Side-chain swaps in a minibinder against a periplasmic protein

The target is a periplasmic protein, and its binding site is a largely helical surface of charged and hydrophobic side chains, bordered by loops.

Target sequence: MHGRLYLIALLLAGPALASEPSRYSYDEAPTDGYMYAVRYKQAKLACESLPDDLEADYAKAMRLTKEANPEFERTFVKGLAADLRWRKPATPEDQHLECDQSQHALRVTVSLARQWFPGAW

Starting binder, 83 residues: MRRRIIRILNRLRRILRRLIRFVRRLRRRLFRRYERRAERGGGRDGDRFQRRFYRIMDILDDLQVLLDSIYDVVSRIYNRLAD

This is the structural model for those sequences.
């Protein structure tokens, strides 16, 4: 997951298939791009690997949200640049817990996208 | 009785929509405050502030998923009764 395929897929795969109205609100626009970037970076730092299905769902959620949110990219760039100041936990047990929490944050983000764009899932 | 239940469900749907909007607005306000403070620099206090901010955002998004799920269930019941 070196980023090249993810960004290309976002540009190419436009949502030709949405059948139900989106419930997504612009009131959240500045936050979403930033949090999408930070949550992914944190998960990549805390986990040796991420499940392939979670990565695919997260990429899809990101694409749908970006297409619905003209402001997404502005804060996404800030999220990519953010210094997370992540420090490796002292024990393997604590690192595993942090990985689990990071994956949960990705799953919550996917769940929001499923709720906001029900026709796309 | 059916009309009364429908009115109660509609009122509940409106309350849930207002709560969801409030959570989303709070999320945005906290992000804007975090963004300003993060630009002013960090150190050790900045590390703790940043970690707390991300955890609060995760909690708010968990709450949002829950409220949206309850709204969907109530809406499905309303639609069945309004048929």
């Amino acid at each position: 997951m070196h980023g090249r395929l993810y960004l290309i897929a976002l540009l190419l795969a436009g949502p030709a298939l949405a059948s139900e109205p989106s419930r997504y609100s612009y009131d959240e626009a500045p936050t979403d791009g930033y949090m999408y970037a930070v949550r992914y970076k944190q998960a990549k730092l805390a986990c040796e690997s991420l499940p392939d299905d979670l990565e695919a769902d997260y990429a899809k959620a990101m694409r749908l949200t970006k297409e619905a949110n003209p402001e997404f990219e502005r804060t996404f760039v800030k999220g990519l640049a953010a210094d997370l100041r992540w420090r490796k936990p002292a024990t393997p047990e604590d690192q595993h817990l942090e990985c689990d929490q990071s994956q949960h944050a990705l799953r919550v983000t996917v769940s929001l996208a499923r709720q906001w764009f029900p026709g796309a899932w | 009785m059916r009309r009364r239940i429908i009115r109660i469900l509609n009122r509940l749907r409106r309350i849930l929509r207002r709560l969801i909007r409030f959570v989303r607005r709070l999320r945005r306000r906290l992000f804007r405050r975090y963004e300003r403070r993060a630009e002013r620099g960090g150190g050790r206090d900045g590390d703790r502030f940043q970690r707390r901010f991300y955890r609060i955002m995760d909690i708010l998004d968990d709450l949002q998923v829950l409220l949206d799920s309850i709204y969907d269930v109530v809406s499905r019941i309303y639609n069945r009764l309004a048929d």

The binder's first helix lies along target Asp27 to Tyr34, and its second runs past target Arg85, Arg39 and Leu112. All structures and outcomes here are computed predictions, not measurements. Each mutant derives from, and is compared with, the best design so far, called the template. Swapped residues always belong to the binder, and the partners they touch to the target.

(1) Leucine is tried in place of Arg28, tryptophan of Glu39, lysine of Arg55 and tyrosine of Asp61. Arg28 forms a salt bridge with Asp27, while Asp61 bridges to Arg39 and contacts Leu112. Glu39 grazes Lys78, and Arg55 has no regular partner. Predicted binding drops sharply, and no reliable pose emerges. Removing complementary charges from both helices is a plausible cause.

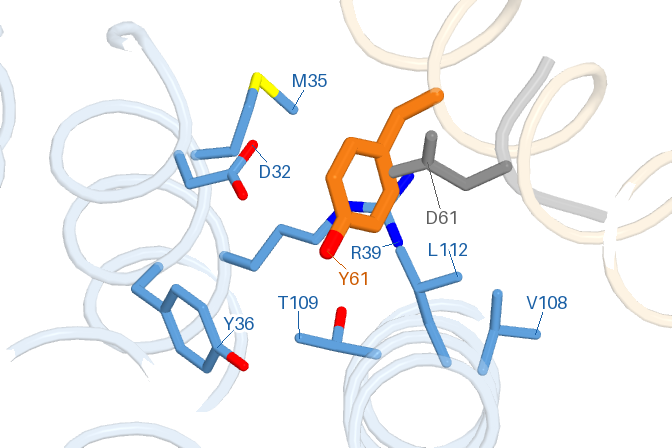
Tyrosine in place of Asp61 near target Arg39 and Leu112, with the old side chain gray, the new one orange and target residues blue. Each close-up shows one of several predicted models, with close polar atoms joined by dashes; only those that persist from model to model count as bonds in the text.

(2) Lysine goes in place of Arg24, alanine of Phe31, isoleucine of Glu39 and tryptophan of Phe53. Arg24 pairs with Glu28, and Phe31 rests against Pro30, Thr31, Tyr34 and Thr75. Glu39 and Phe53 only brush Lys78 and Met35, respectively. With these swaps, the predicted verdict is severe impairment. The binder shifts: Lys24 touches Glu28 without a salt bridge, Ala31 reaches only Thr31, Ile39 meets Tyr34 and Lys78, and Trp53 finds no lasting partner. Losing the broad ring at position 31 may contribute.

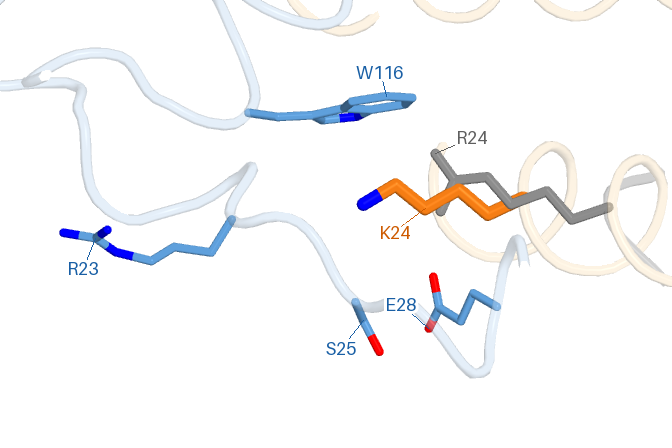
Lysine in place of Arg24, near target Arg23 and Glu28.

(3) Glutamate alone goes in place of Asp61, the partner of Arg39 and Leu112. This mutant is predicted to be a much weaker binder. Glu61 keeps the salt bridge but leaves Leu112, and binder Val65 and Asp72 lose their polar links to target Gln115 and Arg23. The charge is unchanged, so the extra methylene probably fits poorly here.

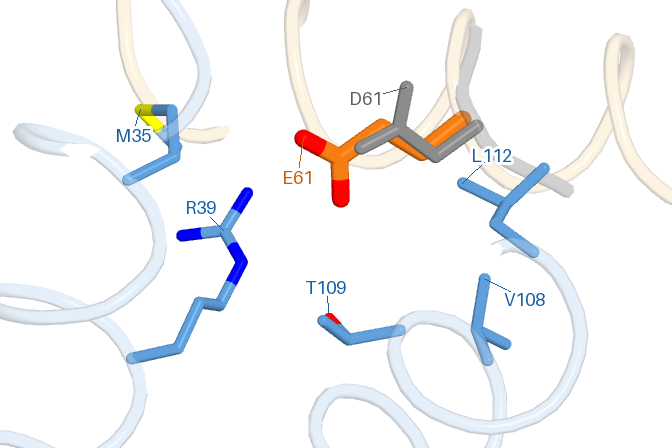
Glutamate in place of Asp61, near target Arg39 and Leu112.

(4) Glutamate is tried in place of Arg28, aspartate of Glu39, leucine of Gly43 and alanine of Asp72. Arg28 and Asp72 pair with Asp27 and Arg23, respectively; the others make little or no contact. Modelled binding falls steeply. The binder moves, its Glu28 lies against Pro30, Ala72 skims Gln115, and binder Asp47 loses target Arg85. An acid facing the target's Asp27 and Glu28 may be repelled, although that swap is not isolated.

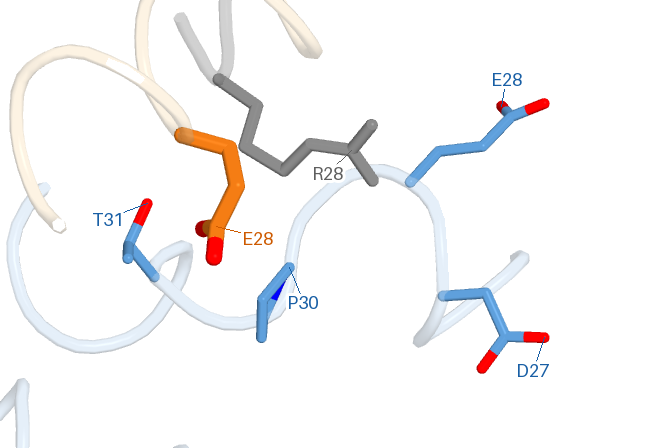
Glutamate in place of Arg28, near target Asp27, Glu28 and Pro30.

(5) Isoleucine goes in place of Asp68, which lies against Gln115 in the second helix. The computed verdict for binding is improvement. Ile68 touches Ser22 as well as Gln115, and binder Arg17, Arg24 and Tyr71 now engage target Pro21, although the Asp72 bridge to Arg23 is lost. Exchanging an unpaired charge for a branched hydrocarbon probably helps this target loop settle against the binder. The mutant becomes the template.

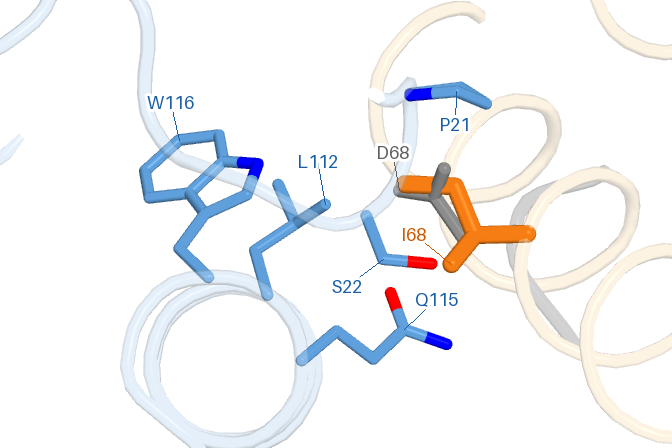
Isoleucine in place of Asp68, near target Pro21, Ser22 and Gln115.

(6) Phenylalanine goes in place of Asp62, which hydrogen-bonds to His104. The mutant is predicted to bind about as well as the template, and is not carried forward. The ring lies against His104 and Val108, so nonpolar contact may offset the lost hydrogen bond.

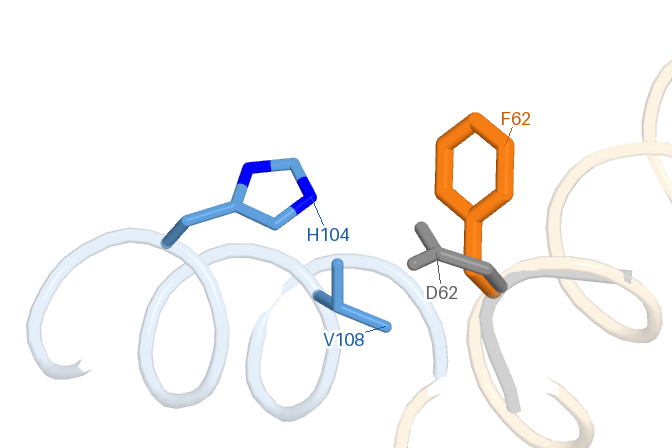
Phenylalanine in place of Asp62, beside target His104 and Val108.

(7) Lysine is tried in place of Arg27, phenylalanine of Tyr34, serine of Tyr54 and aspartate of Gln64. Arg27 bonds to Thr31 and Asp32, both tyrosines hydrogen-bond to target Tyr34, Tyr54 also covers Val38 and Leu84, and Gln64 contacts Leu112. Predicted binding drops heavily. In a different pose, Lys27 meets Met35, Phe34 grazes Lys78, Ser54 bonds to the Asp83 backbone and Asp64 pairs with Arg39. Losing the aromatic contacts around target Tyr34 may explain the rearrangement.

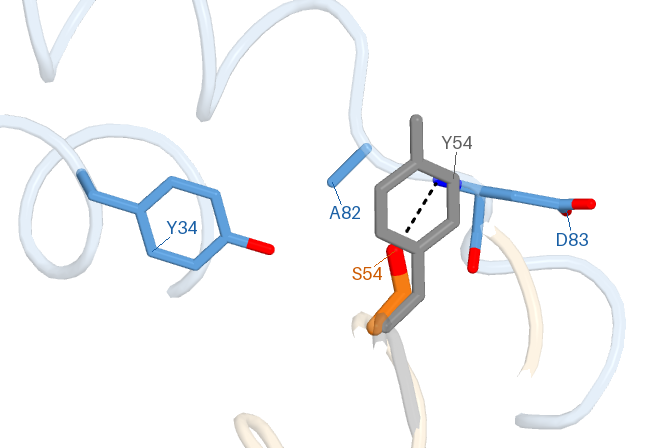
Serine in place of Tyr54, superimposed near target Tyr34, Ala82 and Asp83.

(8) Methionine goes in place of Phe31, proline of Asp61, asparagine of Gln64 and glutamate of Asp72. Phe31 covers Pro30, Thr31 and Tyr34; Asp61 pairs with Arg39 and, like Gln64, touches Leu112; Asp72 brushes Ser22. The predicted verdict is major impairment, with no dependable pose. Proline is a likely contributor, since it removes the charge and tends to break helices.

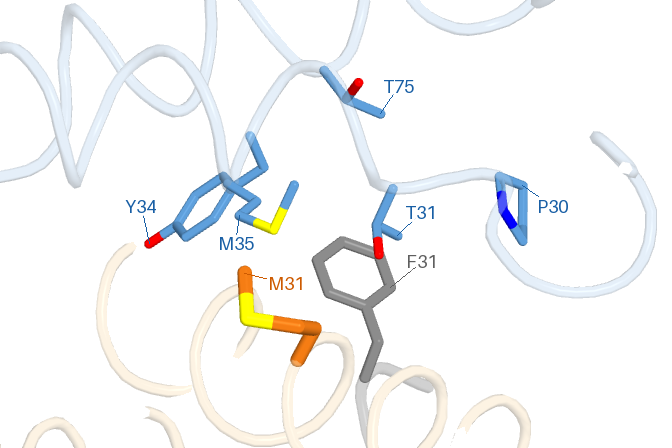
Methionine in place of Phe31, near target Pro30, Thr31 and Tyr34.

(9) Phenylalanine goes in place of Arg21, glutamate of both Arg44 and Tyr54, and alanine of Ser75. Arg21 bonds to the Ser19 backbone, Tyr54 sits against Tyr34, Val38 and Leu84, and the others have no regular partner. This mutant is a far weaker binder in the prediction. It docks differently, with Phe21 skimming Glu28 and Glu54 at Ala82 and the Asp83 backbone. Like serine, glutamate probably cannot substitute for a ring on this largely hydrophobic patch.

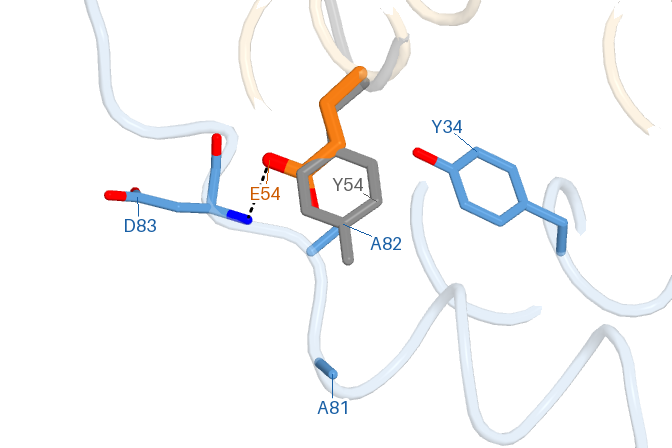
Glutamate in place of Tyr54, superimposed near target Tyr34, Ala82 and Asp83.

(10) Glutamine is tried in place of Arg21, tyrosine of Phe31, asparagine of Glu35 and methionine of Gln64. The old residues contact, in order, Ser19, the patch around Thr31, the basic pair Arg74 and Lys78, and Leu112. Modelled binding holds steady, and the template stays. Gln21 loses contact, but Tyr31 retains Thr31 and Tyr34, Asn35 hydrogen-bonds to Lys78, and Met64 keeps Leu112. These replacements seem to preserve enough of the original chemistry.

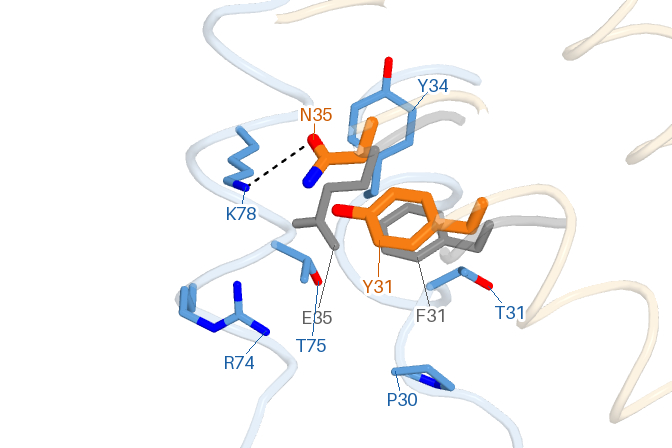
Tyrosine in place of Phe31 and asparagine in place of Glu35, near target Thr31, Tyr34 and Lys78.

(11) Alanine goes in place of Asn10, lysine of Arg24, histidine of Tyr54 and glutamine of Met57. Asn10 has no regular partner, Arg24 engages Pro21 and Glu28, Tyr54 contacts Tyr34, Val38 and Leu84, and Met57 touches Thr31 and Met35. The computed verdict is improvement. Lys24 keeps its partners and adds a bond to the Arg23 backbone. His54 still hydrogen-bonds to target Tyr34 and trades Leu84 for Met35. Gln57 touches Met35 and makes a backbone hydrogen bond with Arg39, while binder Gln64 bonds to target Trp116. Added hydrogen bonding with a ring retained may explain the gain, but no single swap can be credited. All four enter the template.

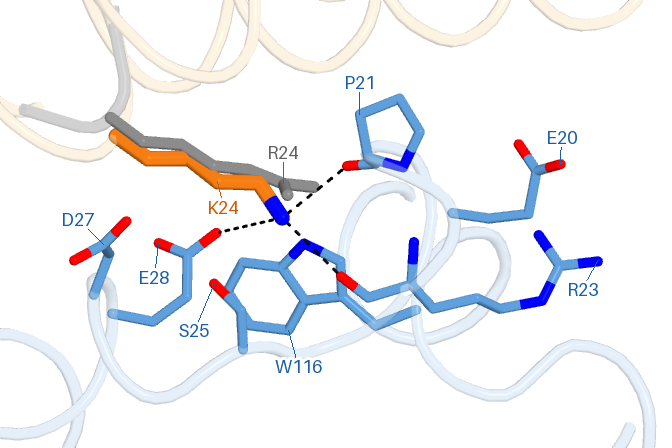
Lysine in place of Arg24, near target Pro21, Arg23 and Glu28.

(12) Alanine goes in place of Ser69, which hydrogen-bonds to Gln115. The mutant is predicted to be about as effective a binder, and is not adopted. Ala69 scarcely reaches Gln115, suggesting that the hydroxyl contributes little.

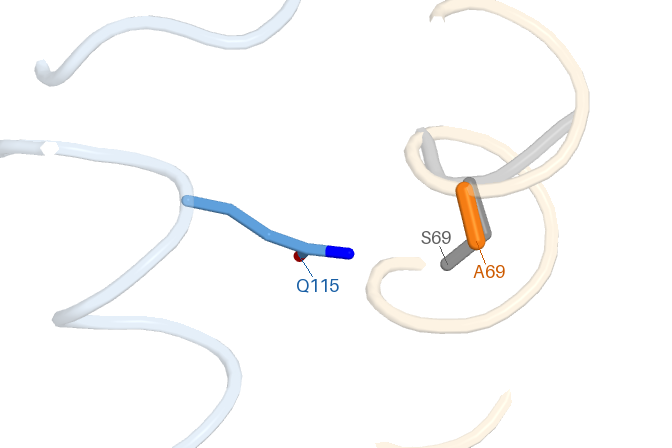
Alanine in place of Ser69, beside target Gln115.

(13) Leucine is tried in place of Arg21, lysine of Arg28, and glutamine of both Asp62 and Asp72. The old residues contact, in order, Ser19, Asp27 and Pro30, His104 and Val108, and, faintly, Ser22. Predicted binding stays level, so the template stands. Leu21 grazes Pro21, Gln62 keeps Val108, and Gln72 still brushes Ser22. Lys28 exchanges the Asp27 salt bridge for a bond to that residue's backbone. Keeping a positive charge beside this acidic stretch may suffice.

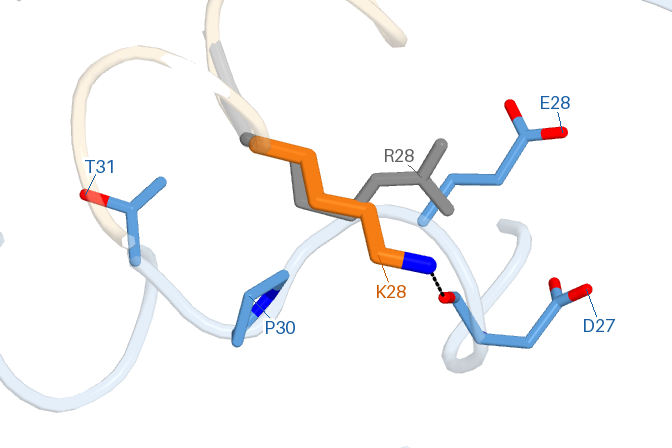
Lysine in place of Arg28, near target Asp27, Glu28 and Pro30.

(14) Tyrosine goes in place of Arg27, phenylalanine of Arg28, asparagine of Asp47 and glutamate of Asp58. All the old residues form salt bridges: Arg27 with Glu28 and Asp32, Arg28 with Asp27, Asp47 with Arg85, and Asp58 with Arg39. The modelled verdict is severe impairment, and the binder cannot be placed with confidence. Disturbing so much charge pairing at once is the likely reason.

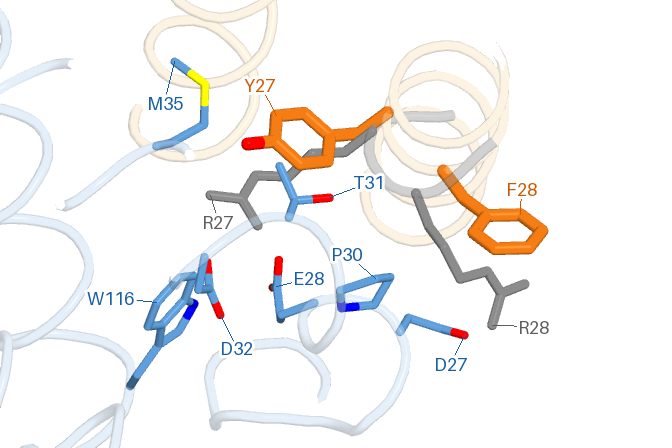
Tyrosine in place of Arg27 and phenylalanine in place of Arg28, superimposed near target Asp27, Glu28 and Asp32.

(15) Glutamate goes in place of Asp72, which just reaches Ser22. The mutant is expected to bind about equally well, and is not kept. Glu72 forms a salt bridge with Arg23, but such a pair at the interface's edge probably gains little over contact with water.

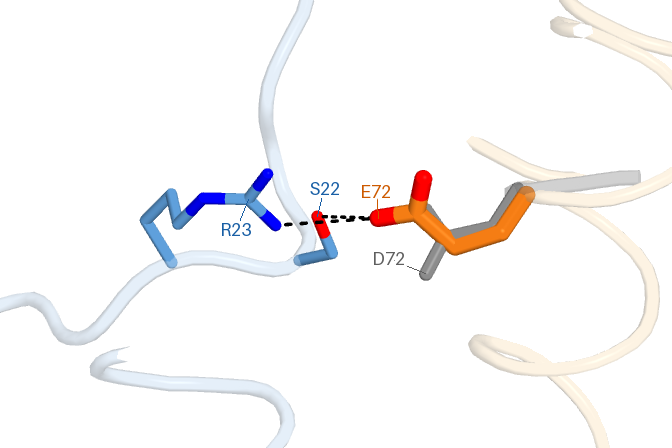
Glutamate in place of Asp72, near target Ser22 and Arg23.

(16) Valine is tried in place of Arg17, arginine of Lys24, asparagine of Arg25 and tryptophan of Gln57. Arg17 touches Pro21, Lys24 engages Pro21, Arg23 and Glu28, Arg25 skims Asp27, and Gln57 contacts Met35 and Arg39. Computed binding falls markedly. The binder slides, its Val17 and Ile20 leave target Pro21, Arg24 turns to Asp32, and Trp57 meets Thr31, Tyr34 and Met35. Earlier templates accommodate Arg24, so tryptophan's bulk or the loss of Arg17 seems a likelier cause.

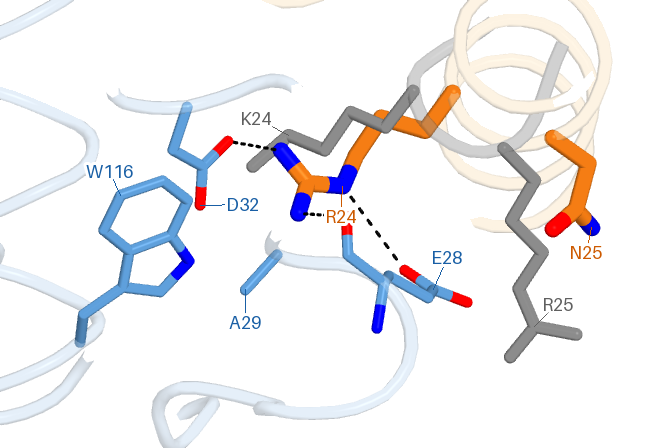
Arginine in place of Lys24 and asparagine in place of Arg25, superimposed near target Glu28 and Asp32.

(17) Glutamate goes in place of Asp62, which bonds to His104 and touches Val108. The predicted verdict is essentially no change, and the template is retained. Glu62 keeps both partners, although binder Gln50 and Gln57 lose their bonds to target Asp83 and Arg39. Unlike its neighbor at 61, this position seems to have room for a longer acid.

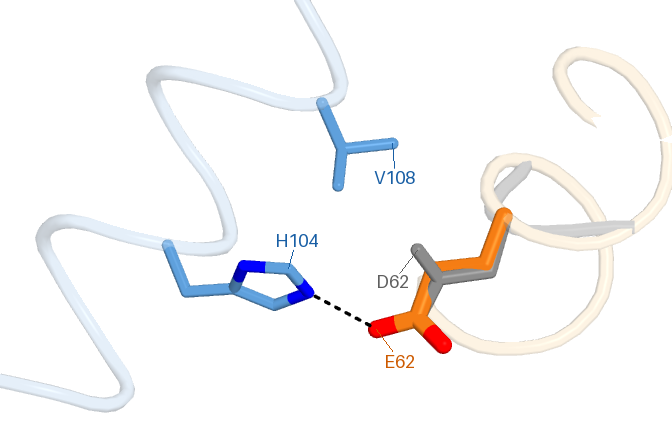
Glutamate in place of Asp62, beside target His104 and Val108.

The best design is mutant 11, which carries Ala10, Lys24, His54, Gln57 and Ile68. Its interface is modelled with confidence, and its predicted binding far exceeds that of the starting design.

Final sequence: MRRRIIRILARLRRILRRLIRFVKRLRRRLFRRYERRAERGGGRDGDRFQRRFHRIQDILDDLQVLLISIYDVVSRIYNRLAD

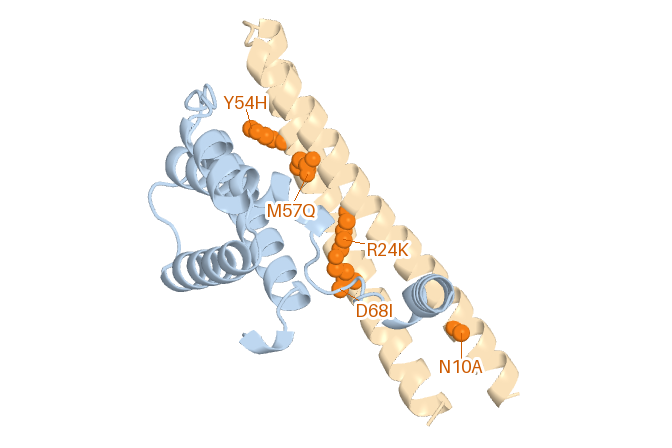
The final complex, with the target pale blue, the binder pale orange and side chains that differ from the start as orange spheres.

The predictions favor basic side chains at binder positions 24, 27 and 28, facing target Asp27, Glu28 and Asp32, and aspartates at 47, 58 and 61, facing target Arg85 and Arg39. Around target Tyr34 they favor rings: phenylalanine or tyrosine at 31, tyrosine at 34, and histidine or tyrosine at 54. Isoleucine is preferred over aspartate at 68, beside target Ser22 and Gln115, while binder positions 21, 62, 69 and 72 tolerate change. The clearest thing to avoid is lengthening binder Asp61 to glutamate. On the weaker evidence of combined swaps, the predictions also disfavor removing the rings at 31 or 54, neutralizing or reversing the charges at 27 and 28, tryptophan at 57, and proline within the second helix.